# Minibinder design against a Cro/CI family transcriptional regulator from Enterobacteriaceae

Target sequence: MNIAQHLAATLKTLRQQRGWSLSRLAEETGVSKAMLGQIERNESSPTVATLWKIATGLNVPFSAFIVRTPAPRPPRLIRSSRRWW

Starting binder sequence: SNDEEKKKEIKKILRELLKDSYEKVAKEGGGRVDREYLKREFKALALYAKLEYDVDLPSEEEAEELFEELLEEVEKENQ

Computed backbone of the complex, before any changes:
Amino acid sequence: MNIAQHLAATLKTLRQQRGWSLSRLAEETGVSKAMLGQIERNESSPTVATLWKIATGLNVPFSAFIVRTPAPRPPRLIRSSRRWW
Amino acid sequence: SNDEEKKKEIKKILRELLKDSYEKVAKEGGGRVDREYLKREFKALALYAKLEYDVDLPSEEEAEELFEELLEEVEKENQ
């Protein structure tokens, strides 16, 4: 699977996991609905700036769209030991 | 435009994206910055930017050298 195929599939998967329409994805990312649809259908490749907006709006690492096994985000320091029983 | 102009524009874009990533990671890590995480994200971004601008691939070593250079600039700006 090449980068373009992975990118398109990943975008669609991430949107569907959240139950979002393309319109909602456009609102969350600041990327037009038309462009997002083209990317999901592998009809257009986003610029690096567009991909950054998409990753930021979805709150995922941008590497998720480039490689199959993206680097895990570092754990948040403020949560892990809040409750001890 | 020529390859040198494309590389200059890529460097500018990567610098701004690295700055944004650094600030987000530092905030989430309570001031600690996972450099290996940032390096991996940077390499992925650099790879994609090369494909977008249709320039010769840098070696992995060249991408790491650029990462170190840009990270130093970003760290100085956040002091």

All structures and outcomes here were computed rather than measured, with changes in binding reflecting how a structure prediction model rated each variant's interface.

## L to M at position 45

In the starting design, the first reference, L45 on the binder's second helix lay against target W52 and F62. The swap to methionine ranked far better and became the new reference. The binder shifted, with M45 keeping F62 and exchanging W52 for V48. Binder L17 also reached target V48 and A49, and binder K11 met W85 on the target's C-terminal tail. A flexible, unbranched side chain probably let the helices settle more closely onto this hydrophobic patch.

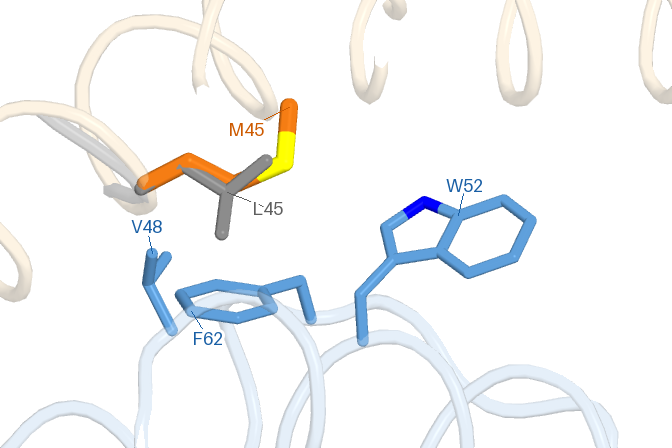
L to M at position 45 with target V48, W52 and F62, showing the old side chain in gray, the new in orange and the target in blue. The close-ups each come from a single predicted structure, whose polar contacts are dashed; some don't hold up in repeat predictions, and the text doesn't count them.

## E to N at position 41, M to D at 45, V to A at 55

Binder E41 touched target P61 and F62, hydrogen bonding to the F62 and S63 backbone and the S63 side chain. M45 sat against V48 and F62, and loop residue V55 against W84. The variant ranked far worse, and the model could not place it reliably. Burying a charge at 45 or shortening the hydrogen-bonding side chain at 41 could each have been responsible.

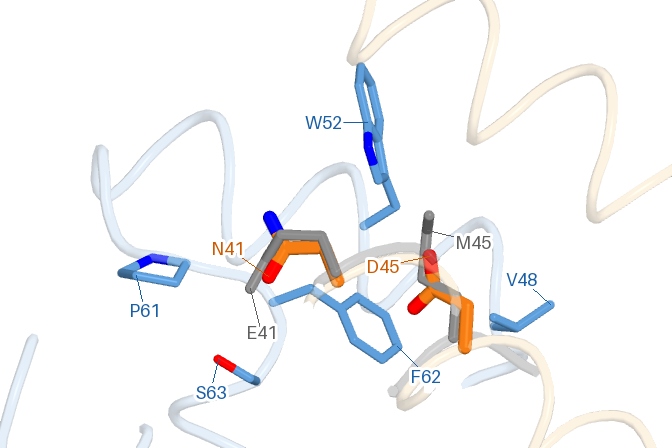
E to N at position 41 and M to D at 45, with target V48, W52, P61, F62 and S63.

## K to T at position 7, D to Q at 20

On the binder's first helix, K7 touched target W84 and hydrogen bonded to its backbone, while D20 rested on W52. The pair was predicted to be harmless but was not kept. Q20 still touched W52, whereas T7 lost contact and binder D56 lost its backbone hydrogen bond to W84. These tail contacts apparently mattered little.

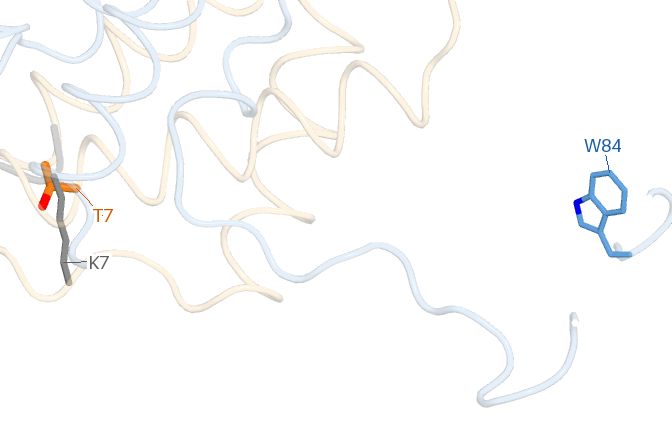
K to T at position 7, with target W84.

## E to Q at position 41, E to Y at 69

Binder E41 hydrogen bonded to target F62 and S63, and E69, on the third helix, formed a salt bridge with target R83. The ranking held steady, so the reference stayed. Q41 preserved those hydrogen bonds and Y69 lay against W85. Glutamine matches glutamate's reach, suggesting that length and hydrogen bonding mattered more than charge at 41.

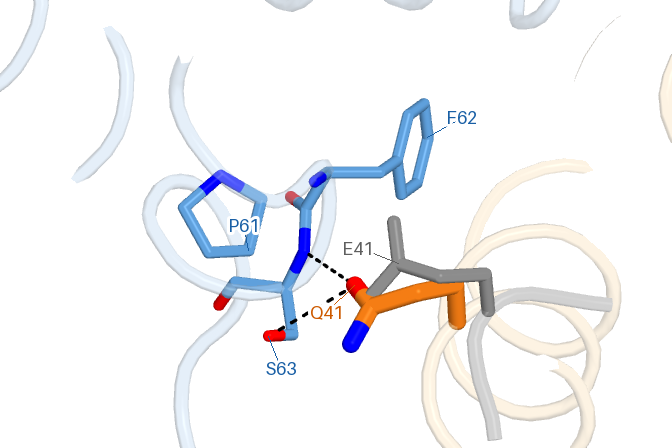
E to Q at position 41, with target P61, F62 and S63.

## R to K at position 35, E to A at 36

Neither R35 nor E36, on the binder's second helix, consistently touched the target. The swaps were expected to leave affinity unchanged and were dropped. Their replacements also stayed clear of the interface.

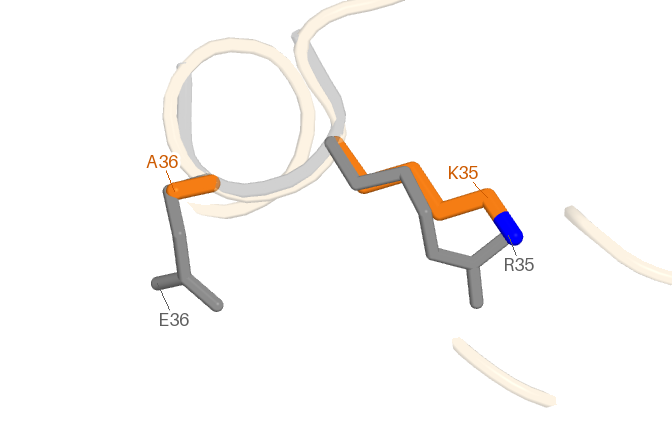
R to K at position 35 and E to A at 36, with no target residue close enough to draw.

## M to F at position 45, E to Y at 52, P to I at 58

Binder M45 contacted target V48 and F62, E52 touched T47 and hydrogen bonded to the V48 backbone, and loop residue P58 lay on W84. This combination was predicted to be very harmful. In a shifted pose, F45 touched W52 and F62, Y52 touched P46 and T47 without the hydrogen bond, and I58 made no lasting contact. Binder L17 lost target A49. The rigid ring at 45 may have undone methionine's fit, though no swap was isolated.

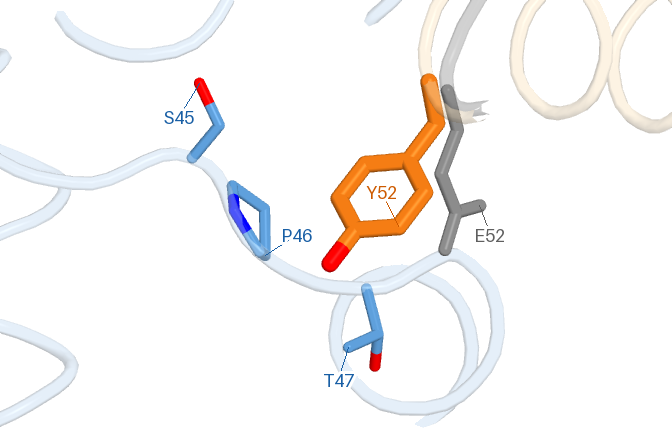
E to Y at position 52, with target S45, P46 and T47.

## P to V at position 58, E to I at 62

Binder P58 and third-helix residue E62 both leaned on target W84. The variant ranked about level and was set aside. The pose moved and both new residues lost contact, again suggesting that W84 was dispensable.

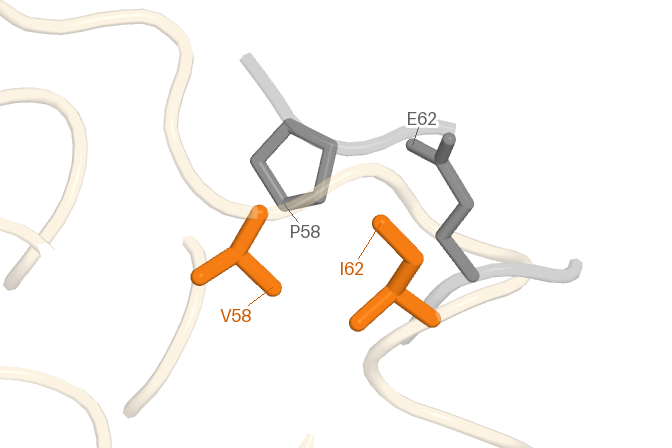
P to V at position 58 and E to I at 62, with no target residue close enough to draw.

## K to I at position 11

K11, on the binder's first helix, touched target W85. Isoleucine was predicted to be harmless, and the reference was retained. I11 reached both W84 and W85, so added hydrophobic contact with the tail brought no evident benefit.

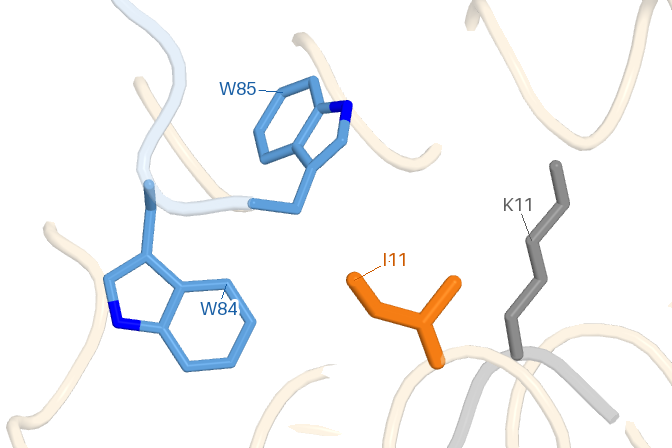
K to I at position 11, with target W84 and W85.

## M to V at position 45

Binder M45 bridged target V48 and F62. Valine was expected to reduce affinity, so methionine stayed. V45 touched W52 and F62, as leucine had, and binder L17 lost target V48 and A49. Hydrophobicity alone seemed insufficient: a short, branched side chain probably could not reproduce methionine's reach and flexibility.

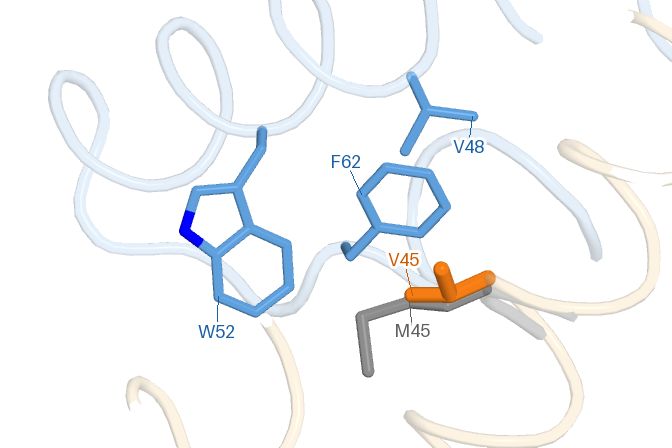
M to V at position 45, with target V48, W52 and F62.

## D to K at position 20, S to T at 21, E to D at 62

Binder D20 lay against target W52, S21 hydrogen bonded to it, and E62 touched W84. The variant ranked better and became the reference. K20, T21 and D62 kept those interactions, and D62 added a salt bridge to target R79. That bridge may have helped, as might lysine's long chain beside the tryptophan ring, but the swaps could not be credited separately.

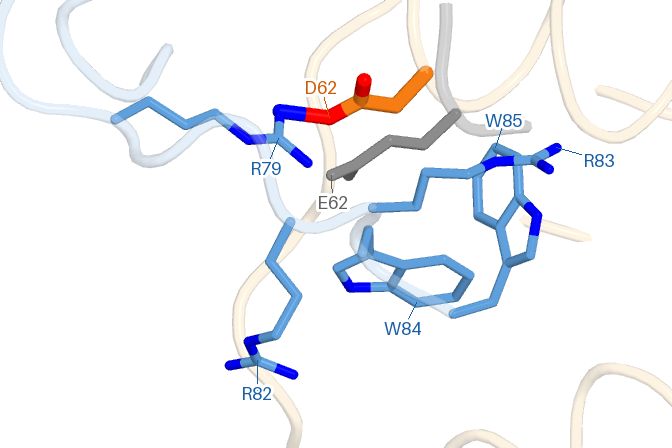
E to D at position 62, with target R79, R82, R83, W84 and W85.

## E to H at position 28, L to R at 57, P to V at 58

Binder E28, on the first helix, grazed target N59. In the loop, L57 had no regular target partner and P58 touched W84. Together the swaps were predicted to be harmful and were discarded. The pose shifted, and none of the new residues held a contact. Since V58 had been tolerated earlier, arginine at 57 may have disturbed the binder's own packing, though the contacts did not establish this.

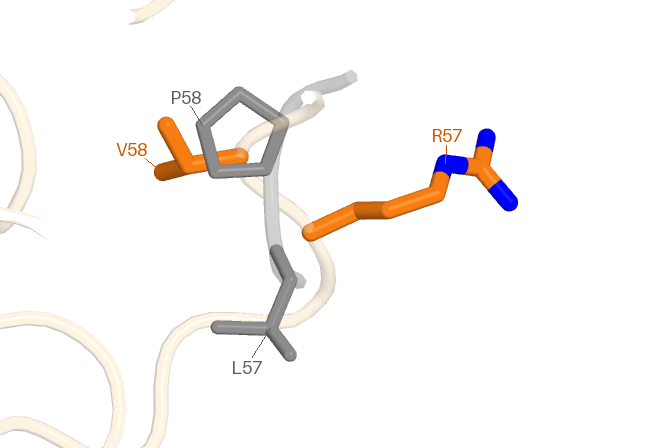
L to R at position 57 and P to V at 58, with no target residue close enough to draw.

## E to R at position 23, R to Y at 32

Binder E23, on the first helix, and R32, in the following loop, lay outside the interface. The ranking was essentially unchanged, and neither swap was kept. Neither new side chain engaged the target, which probably explained the tolerance.

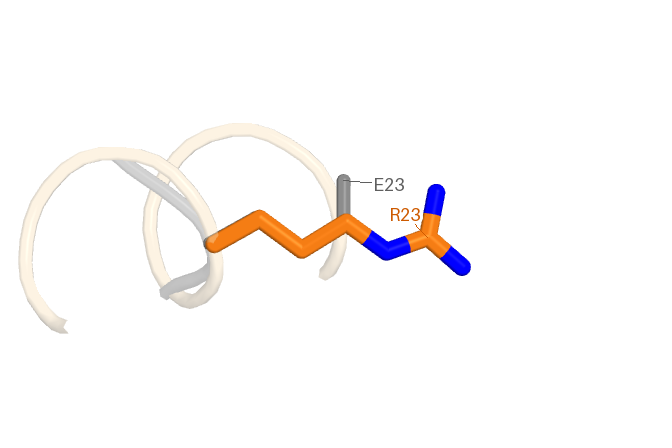
E to R at position 23, with no target residue close enough to draw.

## K to N at position 24

K24, on the binder's first helix, rested on target T56 and hydrogen bonded to N59. Asparagine was predicted to be harmless but was not adopted. N24 only brushed W52 and T56, suggesting that the hydrogen bond at this edge was optional.

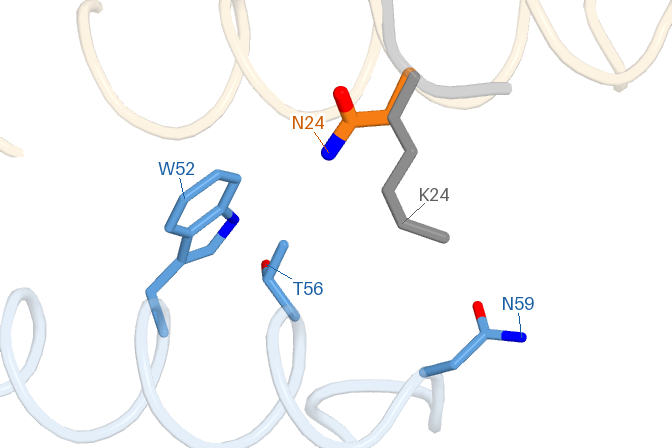
K to N at position 24, with target W52, T56 and N59.

## E to D at position 64

E64, on the binder's third helix, made no sustained target contact. The swap ranked alongside the reference, which stayed. D64 kept the charge and likewise remained out of contact.

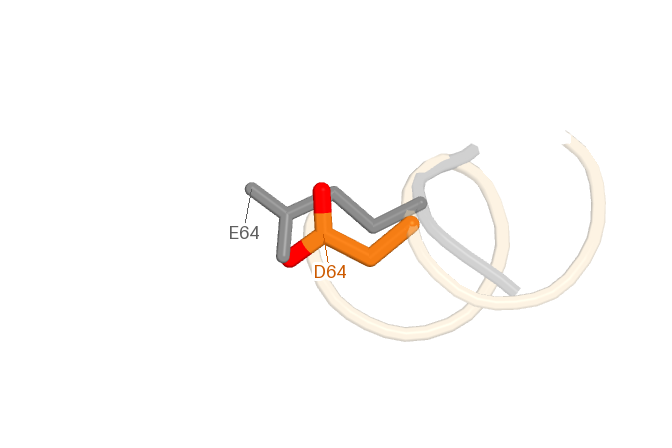
E to D at position 64, with no target residue close enough to draw.

## E to M at position 41, P to I at 58, E to D at 69

Binder E41 hydrogen bonded to target F62 and S63, P58 touched W84, and E69 hydrogen bonded to W85. The variant ranked worse and was dropped. In a shifted pose, M41 lay against P61, F62 and S63 without hydrogen bonding, while I58 and D69 lost the tail. Given glutamine's earlier tolerance, the missing polar tip at 41 was a plausible but unproven cause.

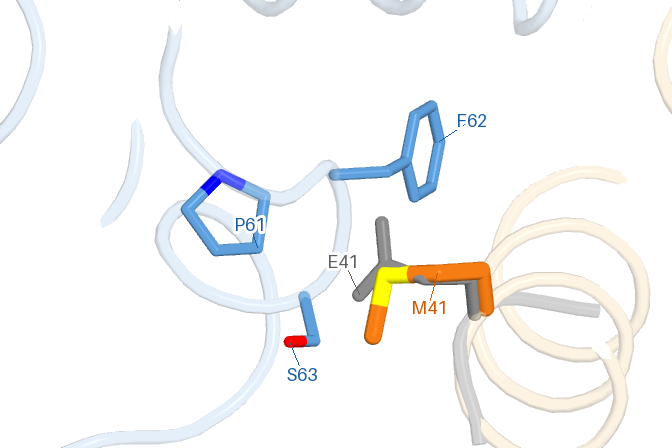
E to M at position 41, with target P61, F62 and S63.

## R to Y at position 32, K to A at 76

Binder R32 and third-helix residue K76 had no stable target partners. No change in affinity was expected, and the reference stood. Both replacements also stayed off the target, and binder K11 lost W85 without apparent cost.

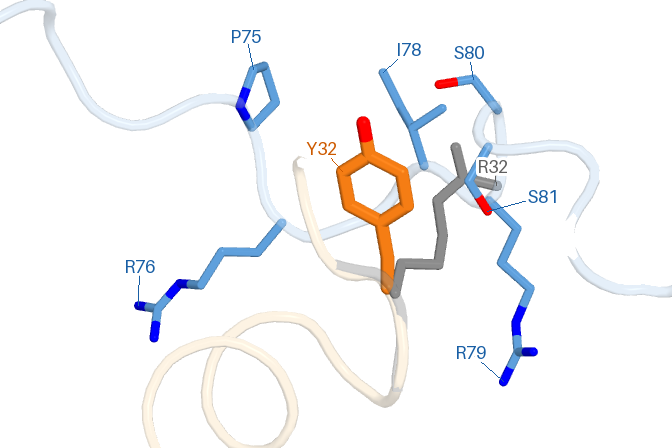
R to Y at position 32, with target P75, R76, I78, R79, S80 and S81.

## K to Y at position 50, V to L at 55

K50, on the binder's second helix, lay against target W84, which V55 only skimmed. The pair was expected to enhance affinity and became the reference. The pose shifted, neither new residue kept a target contact, and binder K7, K11 and D56 let go of the tail. The contacts did not explain the gain, although the larger hydrophobic side chains may have steadied the binder itself.

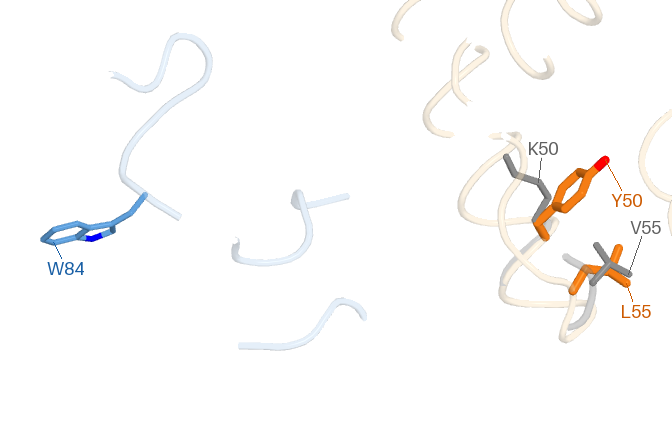
K to Y at position 50 and V to L at 55, with target W84.

## E to S at position 52

Binder E52 touched target T47 and hydrogen bonded to the V48 backbone. Serine ranked about the same and was not carried forward. The pose moved and S52 lost both interactions, implying that they were not essential.

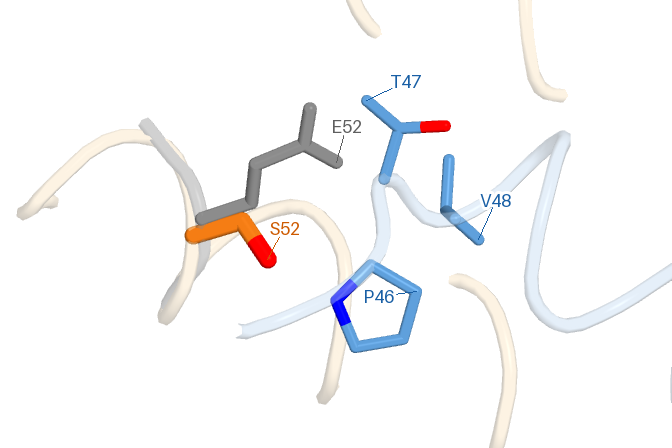
E to S at position 52, with target P46, T47 and V48.

## L to K at position 17, E to I at 41, A to F at 49

Binder L17 covered target V48, A49 and W52, E41 hydrogen bonded to F62 and S63, and second-helix residue A49 sat against V48. The variant ranked far worse, with no dependable binding pose. A buried charge at 17, lost hydrogen bonds at 41 and crowding at 49 were all plausible causes.

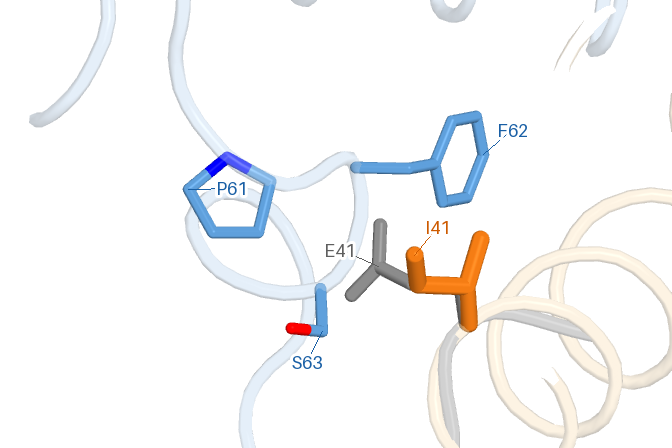
E to I at position 41, with target P61, F62 and S63.

## The resulting design

The best design carried K20, T21, M45, Y50, L55 and D62. It ranked far better than the start and had a confidently predicted interface.

Final binder sequence: SNDEEKKKEIKKILRELLKKTYEKVAKEGGGRVDREYLKREFKAMALYAYLEYDLDLPSEEDAEELFEELLEEVEKENQ

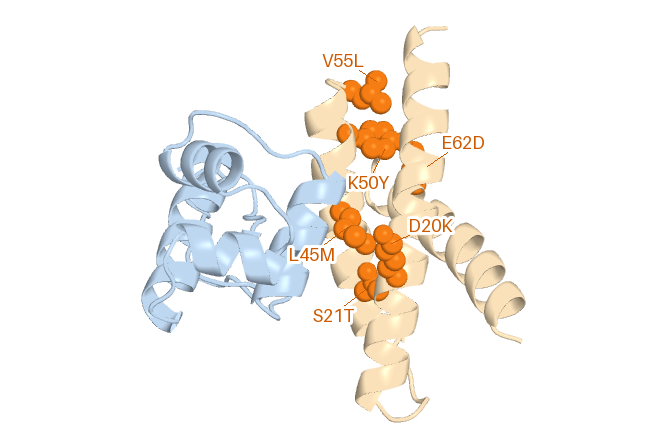
The final complex, with the target pale blue, the binder pale orange and side chains that differ from the start as orange spheres.

## What this target wants

The predictions favored hydrophobic coverage of target V48, W52 and F62. Flexible methionine at binder position 45 was the clearest preference, beating leucine and valine in single swaps. Binder L17 and the small A49 completed this patch, with K20 and T21 beside target W52. Binder Y48 spanned target I3, L7, P46, V48, L51, F62 and I66 and hydrogen bonded to the P46 backbone, flanked by binder A44 and L51. These last three positions were never varied.

At binder position 41, the predictions favored glutamate or glutamine, both able to hydrogen bond to target F62 and S63. Positions 24 and 52 tolerated shorter polar residues, Y50 and L55 helped as a pair, and contacts with the target's tail appeared expendable. The combinations to avoid, on these predictions, included charge at 17 or 45, bulky rings at 45 or 49, or a shortened or nonpolar side chain at 41, although none of those swaps was tested alone.